Helical minibinder against Bud emergence protein 1

The starting design is a 75-residue minibinder that lays two helices against Bud emergence protein 1 from Saccharomycetales. All structures here are predicted, and each outcome comes from comparing modelled interfaces rather than from measurement.

Target sequence: GPLGSLYAIVLYDFKAEKADELTTYVGENLFICAHHNCEWFIAKPIGRLGGPGLVPVGFVSIIDIATGYATGNDVIEDIKSVNLPTVQEWKSNIARYKASNISLGSVE

Starting design: SKAKRAMAIFLNKYLMILANRRRKILKRKSKLEEKEPSKEDKKEIEELQKEAKEVGKKIIEVLLQLFVVYEELKQ

Co-folded model of the target and the binder:
């Protein structure tokens, strides 16, 4: 299916306790790439280095990019609105991307 | 490796540029939609929506590349 993403702002500092979690700080902007059981998001910080990782859904607010305000929706509504992939679907998309050999800046 | 770290830095900067561009496009579109749009405004709204969609596709591609690059850096 089509890929979508959400835009979020961090509400509370979150300190990663496992290797696949993302430490993130209040006020940071994140792209939300995928979800796990509507309990965790795979997120990537915008504006800093830092790998993607898991963040609890309750630690972020989904933002309407045009207004800069929270959507005010239930998280399930936001996930459905952009067809946000599950973690498993996102991993499948990464695998397909790798197999295609398409890469930004892969000029030799 | 040094080349992979340089790629991560480039992709992170590019991601920020794309995010800012998409935000500006959507903000302009929202402003035109605040009031009854003219015929010219409706055409501009359509063009902005198309451009936002194209930038969104590039953002997803950059995110996929960043996942691949960071995975490789862990090895």
């Amino acid at each position: 299916g089509p890929l979508g993403s959400l835009y979020a702002i961090v509400l509370y500092d979150f300190k990663a306790e496992k290797a696949d979690e993302l430490t993130t700080y209040v006020g940071e902007n994140l792209f939300i790439c995928a979800h796990h059981n509507c309990e965790w998001f795979i997120a990537k910080p915008i504006g800093r280095l830092g790998g993607p990782g898991l963040v609890p859904v309750g630690f972020v607010s989904i933002i309407d990019i045009a207004t800069g305000y929270a959507t005010g929706n239930d998280v399930i509504e936001d996930i459905k609105s952009v067809n946000l992939p599950t973690v498993q679907e996102w991993k499948s998309n990464i695998a397909r991307y790798k197999a295609s050999n398409i890469s930004l800046g892969s000029v030799e | 490796s040094k080349a992979k770290r340089a790629m991560a830095i480039f992709l992170n900067k590019y991601l920020m540029i794309l995010a800012n561009r998409r935000r500006k496009i959507l903000k302009r579109k929202s402003k035109l939609e605040e009031k009854e749009p003219s015929k010219e405004d409706k055409k501009e709204i359509e063009e902005l929506q198309k451009e936002a969609k194209e930038v969104g596709k590039k953002i997803i591609e950059v995110l996929l590349q960043l996942f691949v690059v960071y995975e490789e850096l862990k090895q």

Helix 1 runs past target L49, K44, F31 and I65. Helix 2 shares target F31 and K44 and also rests on a helical surface formed by target W90, I94, Y97 and K98. Residues belong to the binder unless marked as the target's. Each mutant is compared with the parent sequence, the best design up to that point.

Mutant 1. M7R with N12I is far less likely to bind, by the model, which cannot place it reliably. M7 only grazes the target, whereas N12 hydrogen-bonds to target K44 and lies against target L49. Isoleucine cannot make that bond, so N12I is the likelier cause.

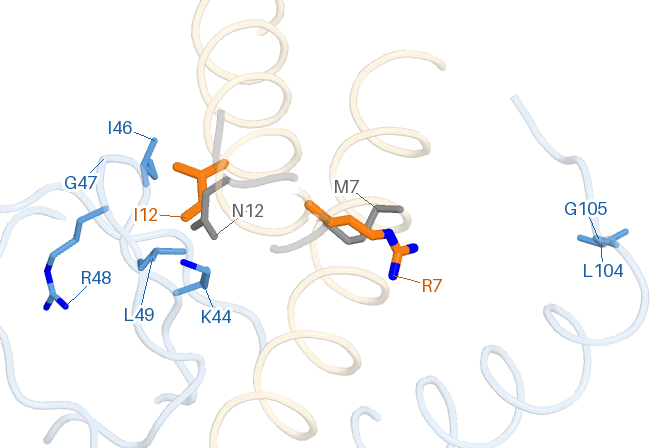
N12I and M7R with target K44, L49, L104 and G105; old side chains are gray, new ones orange and target residues blue. In every panel, a dashed line is a polar contact in that particular model; a bond that most other predictions lack is treated as absent in the text.

Mutant 2. L63F and F67L together are expected to hurt severely. L63 sits among target F31, C33, K44 and W90, and F67 extends that packing to target P52 and I94. Swapping them leaves no dependable binding mode, which suggests that shape matters here as well as hydrophobicity.

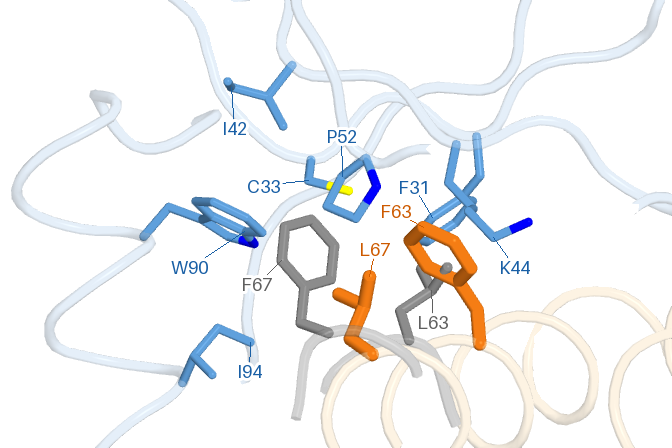
F67L and L63F with target F31, C33, K44, P52 and W90.

Mutant 3. S30F with L64M is predicted to bind more tightly, and becomes the parent sequence. F30 covers target A66 and T67, where serine hardly reaches. The flexible M64 keeps target W90, I94 and Y97 and trades target N93 for L3. Either change could supply the gain.

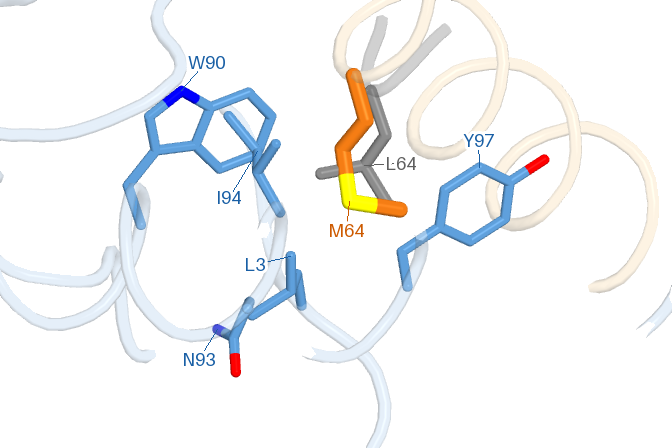
L64M with target L3, W90, N93, I94 and Y97.

Mutant 4. With L15Y and Y70A, predicted binding is weaker. Y15 keeps target F31 and adds hydrogen bonds to the backbone of target K44 and P45, but A70 gives up target G50, G51 and P52, and the binder shifts. The new bonds apparently do not offset the lost packing or the shift.

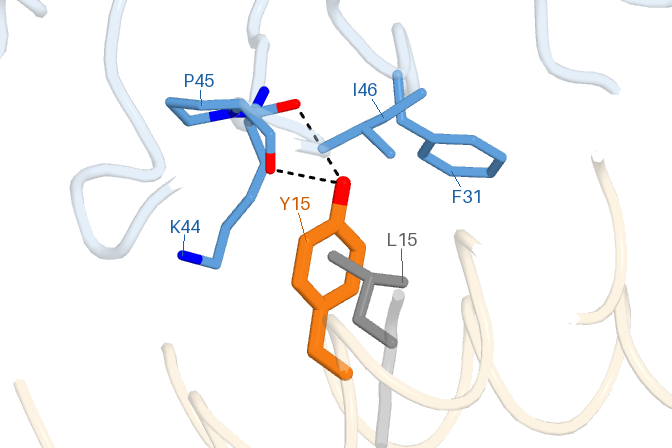
L15Y with target F31, K44, P45 and I46.

Mutant 5. L63Y with M64L is much less likely to bind, by the model, and has no reliable placement. Leucine at 64 is already accommodated in the starting design, so suspicion falls on tyrosine, probably too bulky for the space between target F31 and W90.

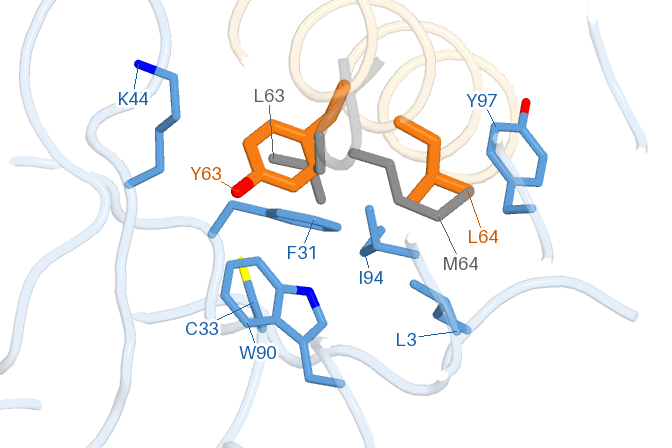
L63Y and M64L with target F31, C33, K44, W90 and Y97.

Mutant 6. I59N and V68D are expected to hurt greatly, leaving the binder's position uncertain. In the parent sequence, I59 rests on target F31 and V68 on target K98. Aspartate might pair with that lysine, but losing nonpolar packing seems to outweigh any such attraction.

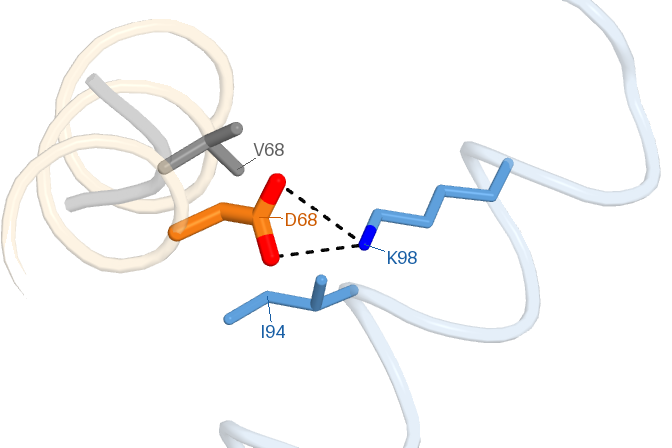
V68D with target I94 and K98.

Mutant 7. M16V is expected to help and is carried forward. Both side chains merely brush target I46 and G47. Elsewhere, I60 gains target G4 and F67 loses target W90, so the contacts offer no clear explanation.

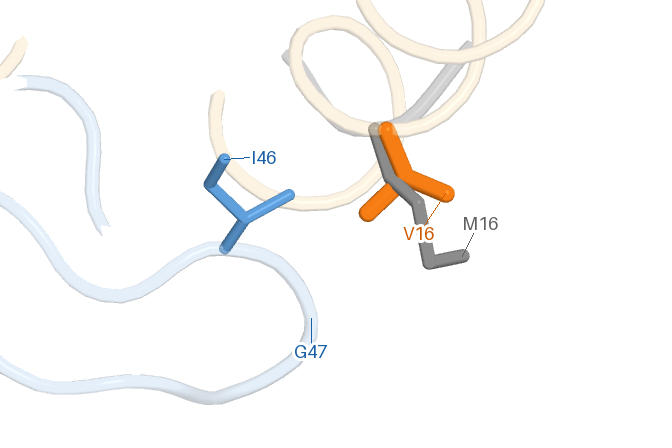
M16V with target I46 and G47.

Mutant 8. F30A with L63I is predicted to bind more weakly. Alanine surrenders most of the contact with target A66 and T67, while the beta-branched I63 touches target P52 in place of W90. Either loss could be responsible.

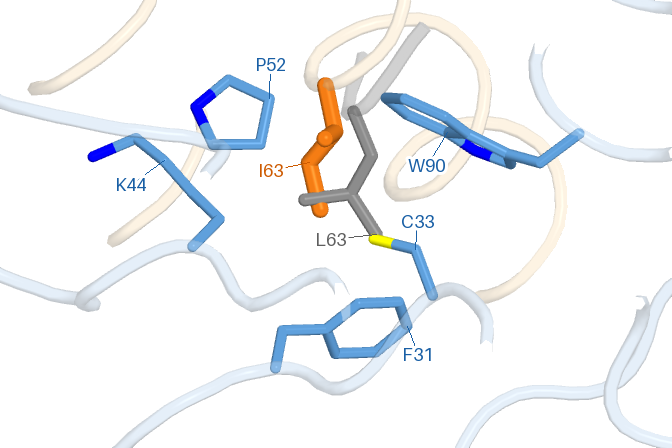
L63I with target F31, C33, K44, P52 and W90.

Mutant 9. F30K and L63M make binding less likely, by the model. K30 still reaches target A66 and T67, but M63 loses target C33, and L15 and A19 come off target F31. Looser packing on these target strands may explain the decline.

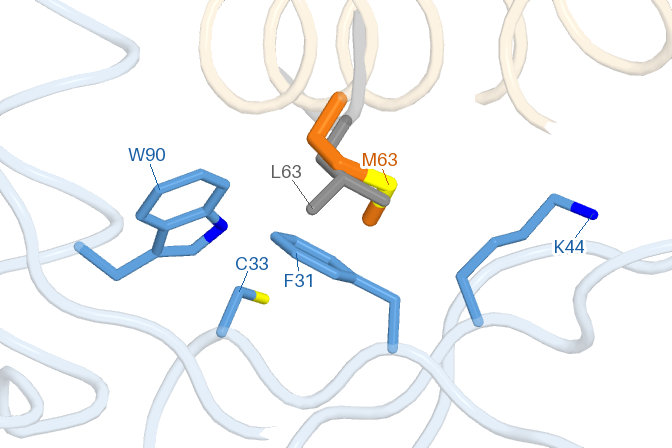
L63M with target F31, C33, K44 and W90.

Mutant 10. A19S and L63V leave predicted binding about the same, and are not kept. Residue 19 moves from target F31 to I46, and V63 retains only target F31 and K44. I60 newly meets target F31, perhaps compensating for the smaller side chain.

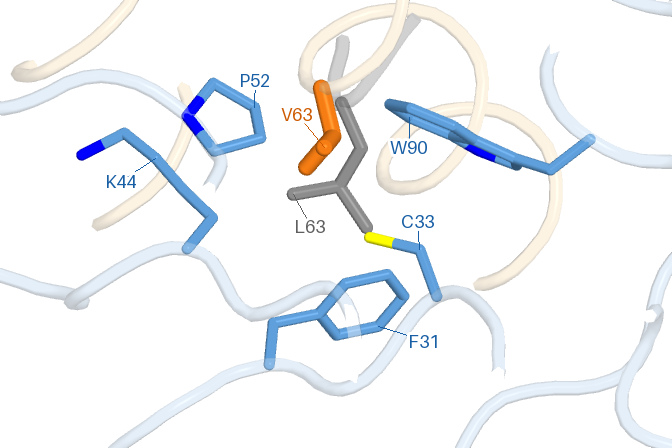
L63V with target F31, C33, K44, P52 and W90.

Mutant 11. N12W with K57H is predicted to bind far more weakly, with no trustworthy arrangement on the target. K57 has no stable contact to lose. Tryptophan replaces the small amide that bonds to target K44 with a large ring, again pointing to position 12.

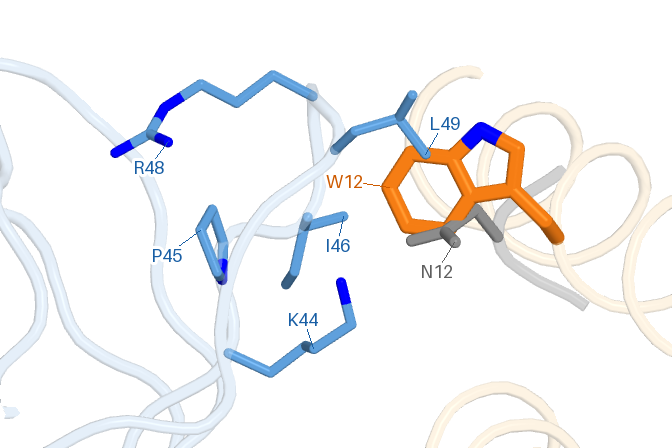
N12W with target K44, I46, R48 and L49.

Mutant 12. K27R and I59M are expected to hurt badly. R27 still meets target A66 and M59 still meets target F31, but L15 and A19 leave that ring as I60 joins it. Mutant 10 tolerates a similar rearrangement, so the contacts do not explain so large a drop.

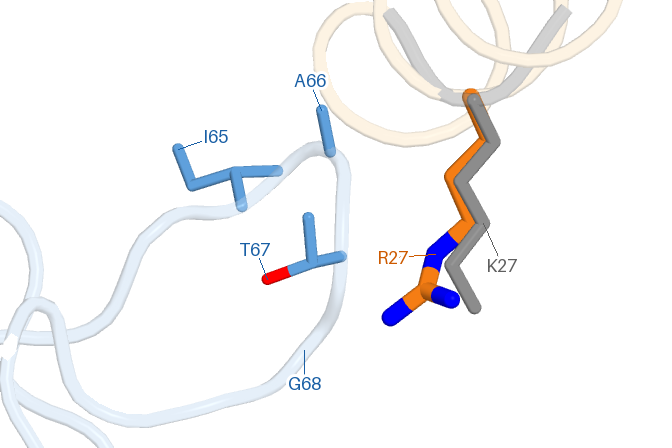
K27R with target I65, A66, T67 and G68.

Mutant 13. For I9R with M64N, the prediction is much weaker binding. R9 lets go of target L49, and the short, polar N64 keeps target I94 and Y97 but loses target W90. L63 also loses target C33 and W90. Reduced hydrophobic coverage is a plausible cause.

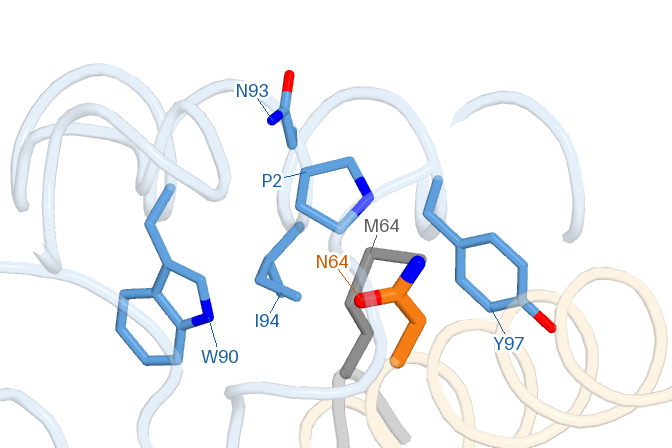
M64N with target W90, N93, I94 and Y97.

Mutant 14. K27M is expected to make little difference, and the parent sequence stays. Methionine lies against target A66 as lysine does, suggesting that this contact does not need the charge.

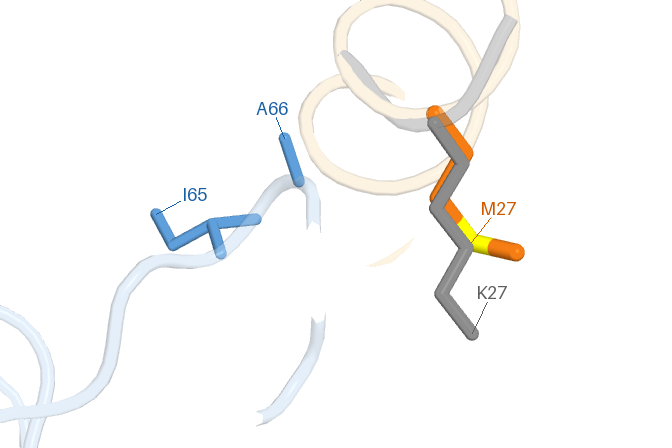
K27M with target I65 and A66.

Mutant 15. L63W with L66Q is far less likely to bind, by the model, which finds no convincing fit. Both leucines lie against target K44 in the parent sequence. Tryptophan probably overfills the site at 63, though the polar Q66 may contribute.

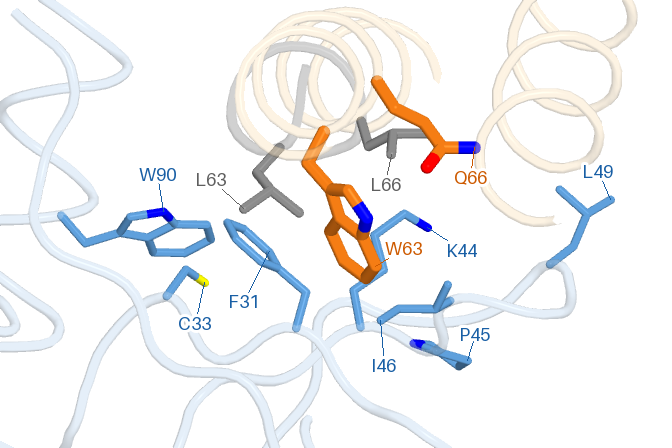
L63W and L66Q with target F31, C33, K44, L49 and W90.

Mutant 16. R23Q and I60F are expected to hurt a great deal. Q23 keeps target I65 and F60 keeps target L3, but L63 comes away from target F31, C33 and W90. The ring at 60, a helical turn away, may prop it off the surface.

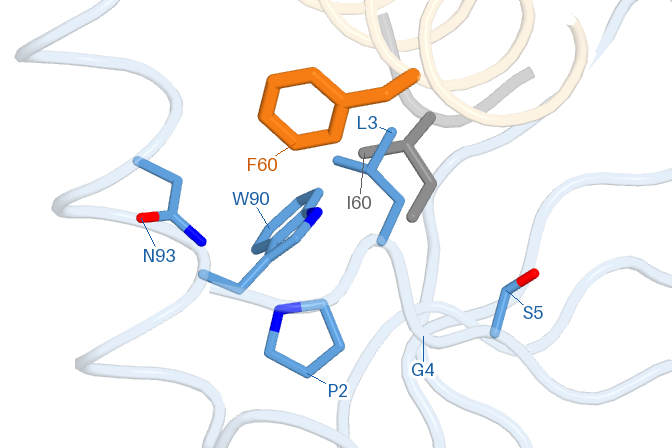
I60F with target L3, G4, W90 and N93.

Mutant 17. R22Q with Y70V is predicted to bind about as tightly as the parent sequence, and is not adopted. Q22 gains a hydrogen bond to target Y7. V70 touches target P52 but loses target G50 and G51, including a backbone hydrogen bond. The effects may cancel, or both may be small.

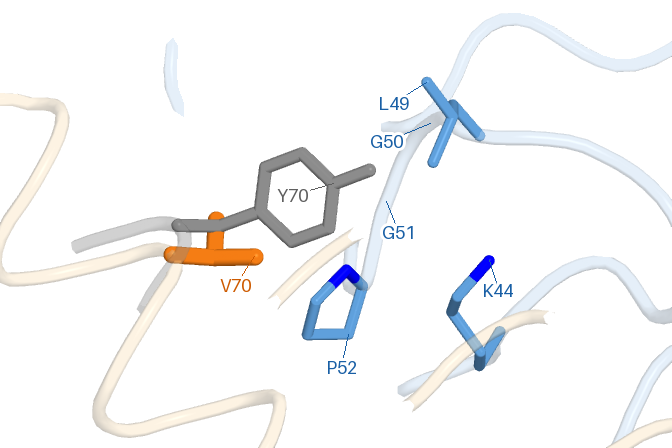
Y70V with target G50, G51 and P52.

Mutant 18. R5E and E47R are expected to help, and both enter the parent sequence. Neither position makes lasting contact with the target before or after, although L15 gains target K44. The charge reversals might act through helix stability or long-range electrostatics, but the contacts leave the cause open.

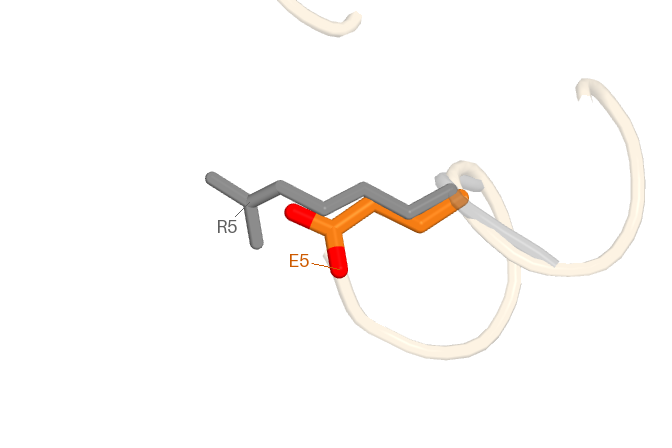
R5E, with no target residue near enough to draw.

Mutant 19. F30N with E61L is predicted to bind more tightly, and is kept. L61 settles against target Y97, which glutamate only skims. N30 largely releases target A66 and T67, while R23 gains a hydrogen bond to the backbone of target I65. The new leucine packing and that bond are both candidates for the gain.

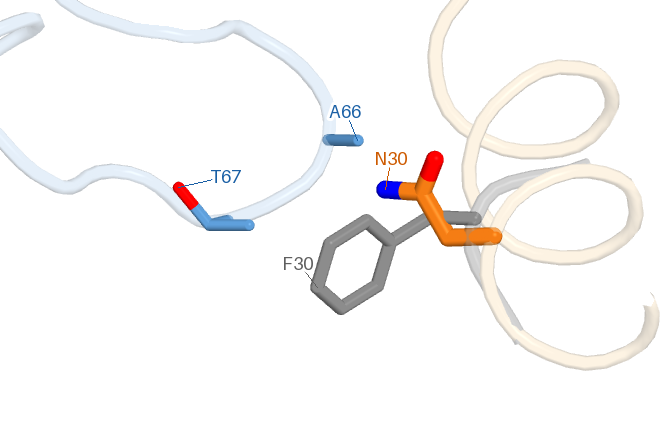
F30N with target A66 and T67.

The best design is mutant 19, which carries R5E, M16V, S30N, E47R, E61L and L64M relative to the start. It is predicted to bind far more tightly than the starting design, and its interface is modelled with confidence.

Final design: SKAKEAMAIFLNKYLVILANRRRKILKRKNKLEEKEPSKEDKKEIERLQKEAKEVGKKIILVLMQLFVVYEELKQ

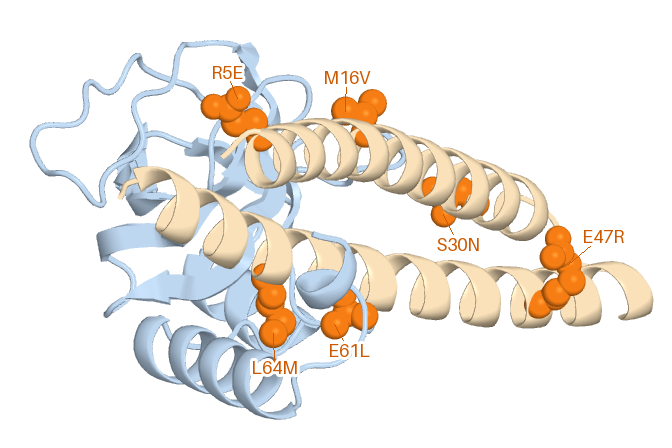
The final complex, with the target pale blue, the binder pale orange and side chains that differ from the start as orange spheres.

For this target, the predictions favor a mostly nonpolar face on helix 2: I59 and L63 on target F31, I60 on target L3, M64 and F67 on target W90 and I94, L61 on target Y97, and V68 on target K98. Position 63 appears to want a modest aliphatic side chain, with leucine retained and valine tolerated in one pairing. Helix 1 adds L15 and the small A19 against target F31. Polar side chains supply hydrogen bonds around this core, from N12 to target K44, R23 to target Y7 and the backbone of target I65, and Q65 to target Y97. Positions 30 and 70 appear to allow more variety.

The predictions disfavor aromatic rings at 63 and probably 60, hydrophobic replacements for N12, and polar or charged residues at 59, 64 and 68. Each of these cautions is inferred from paired changes.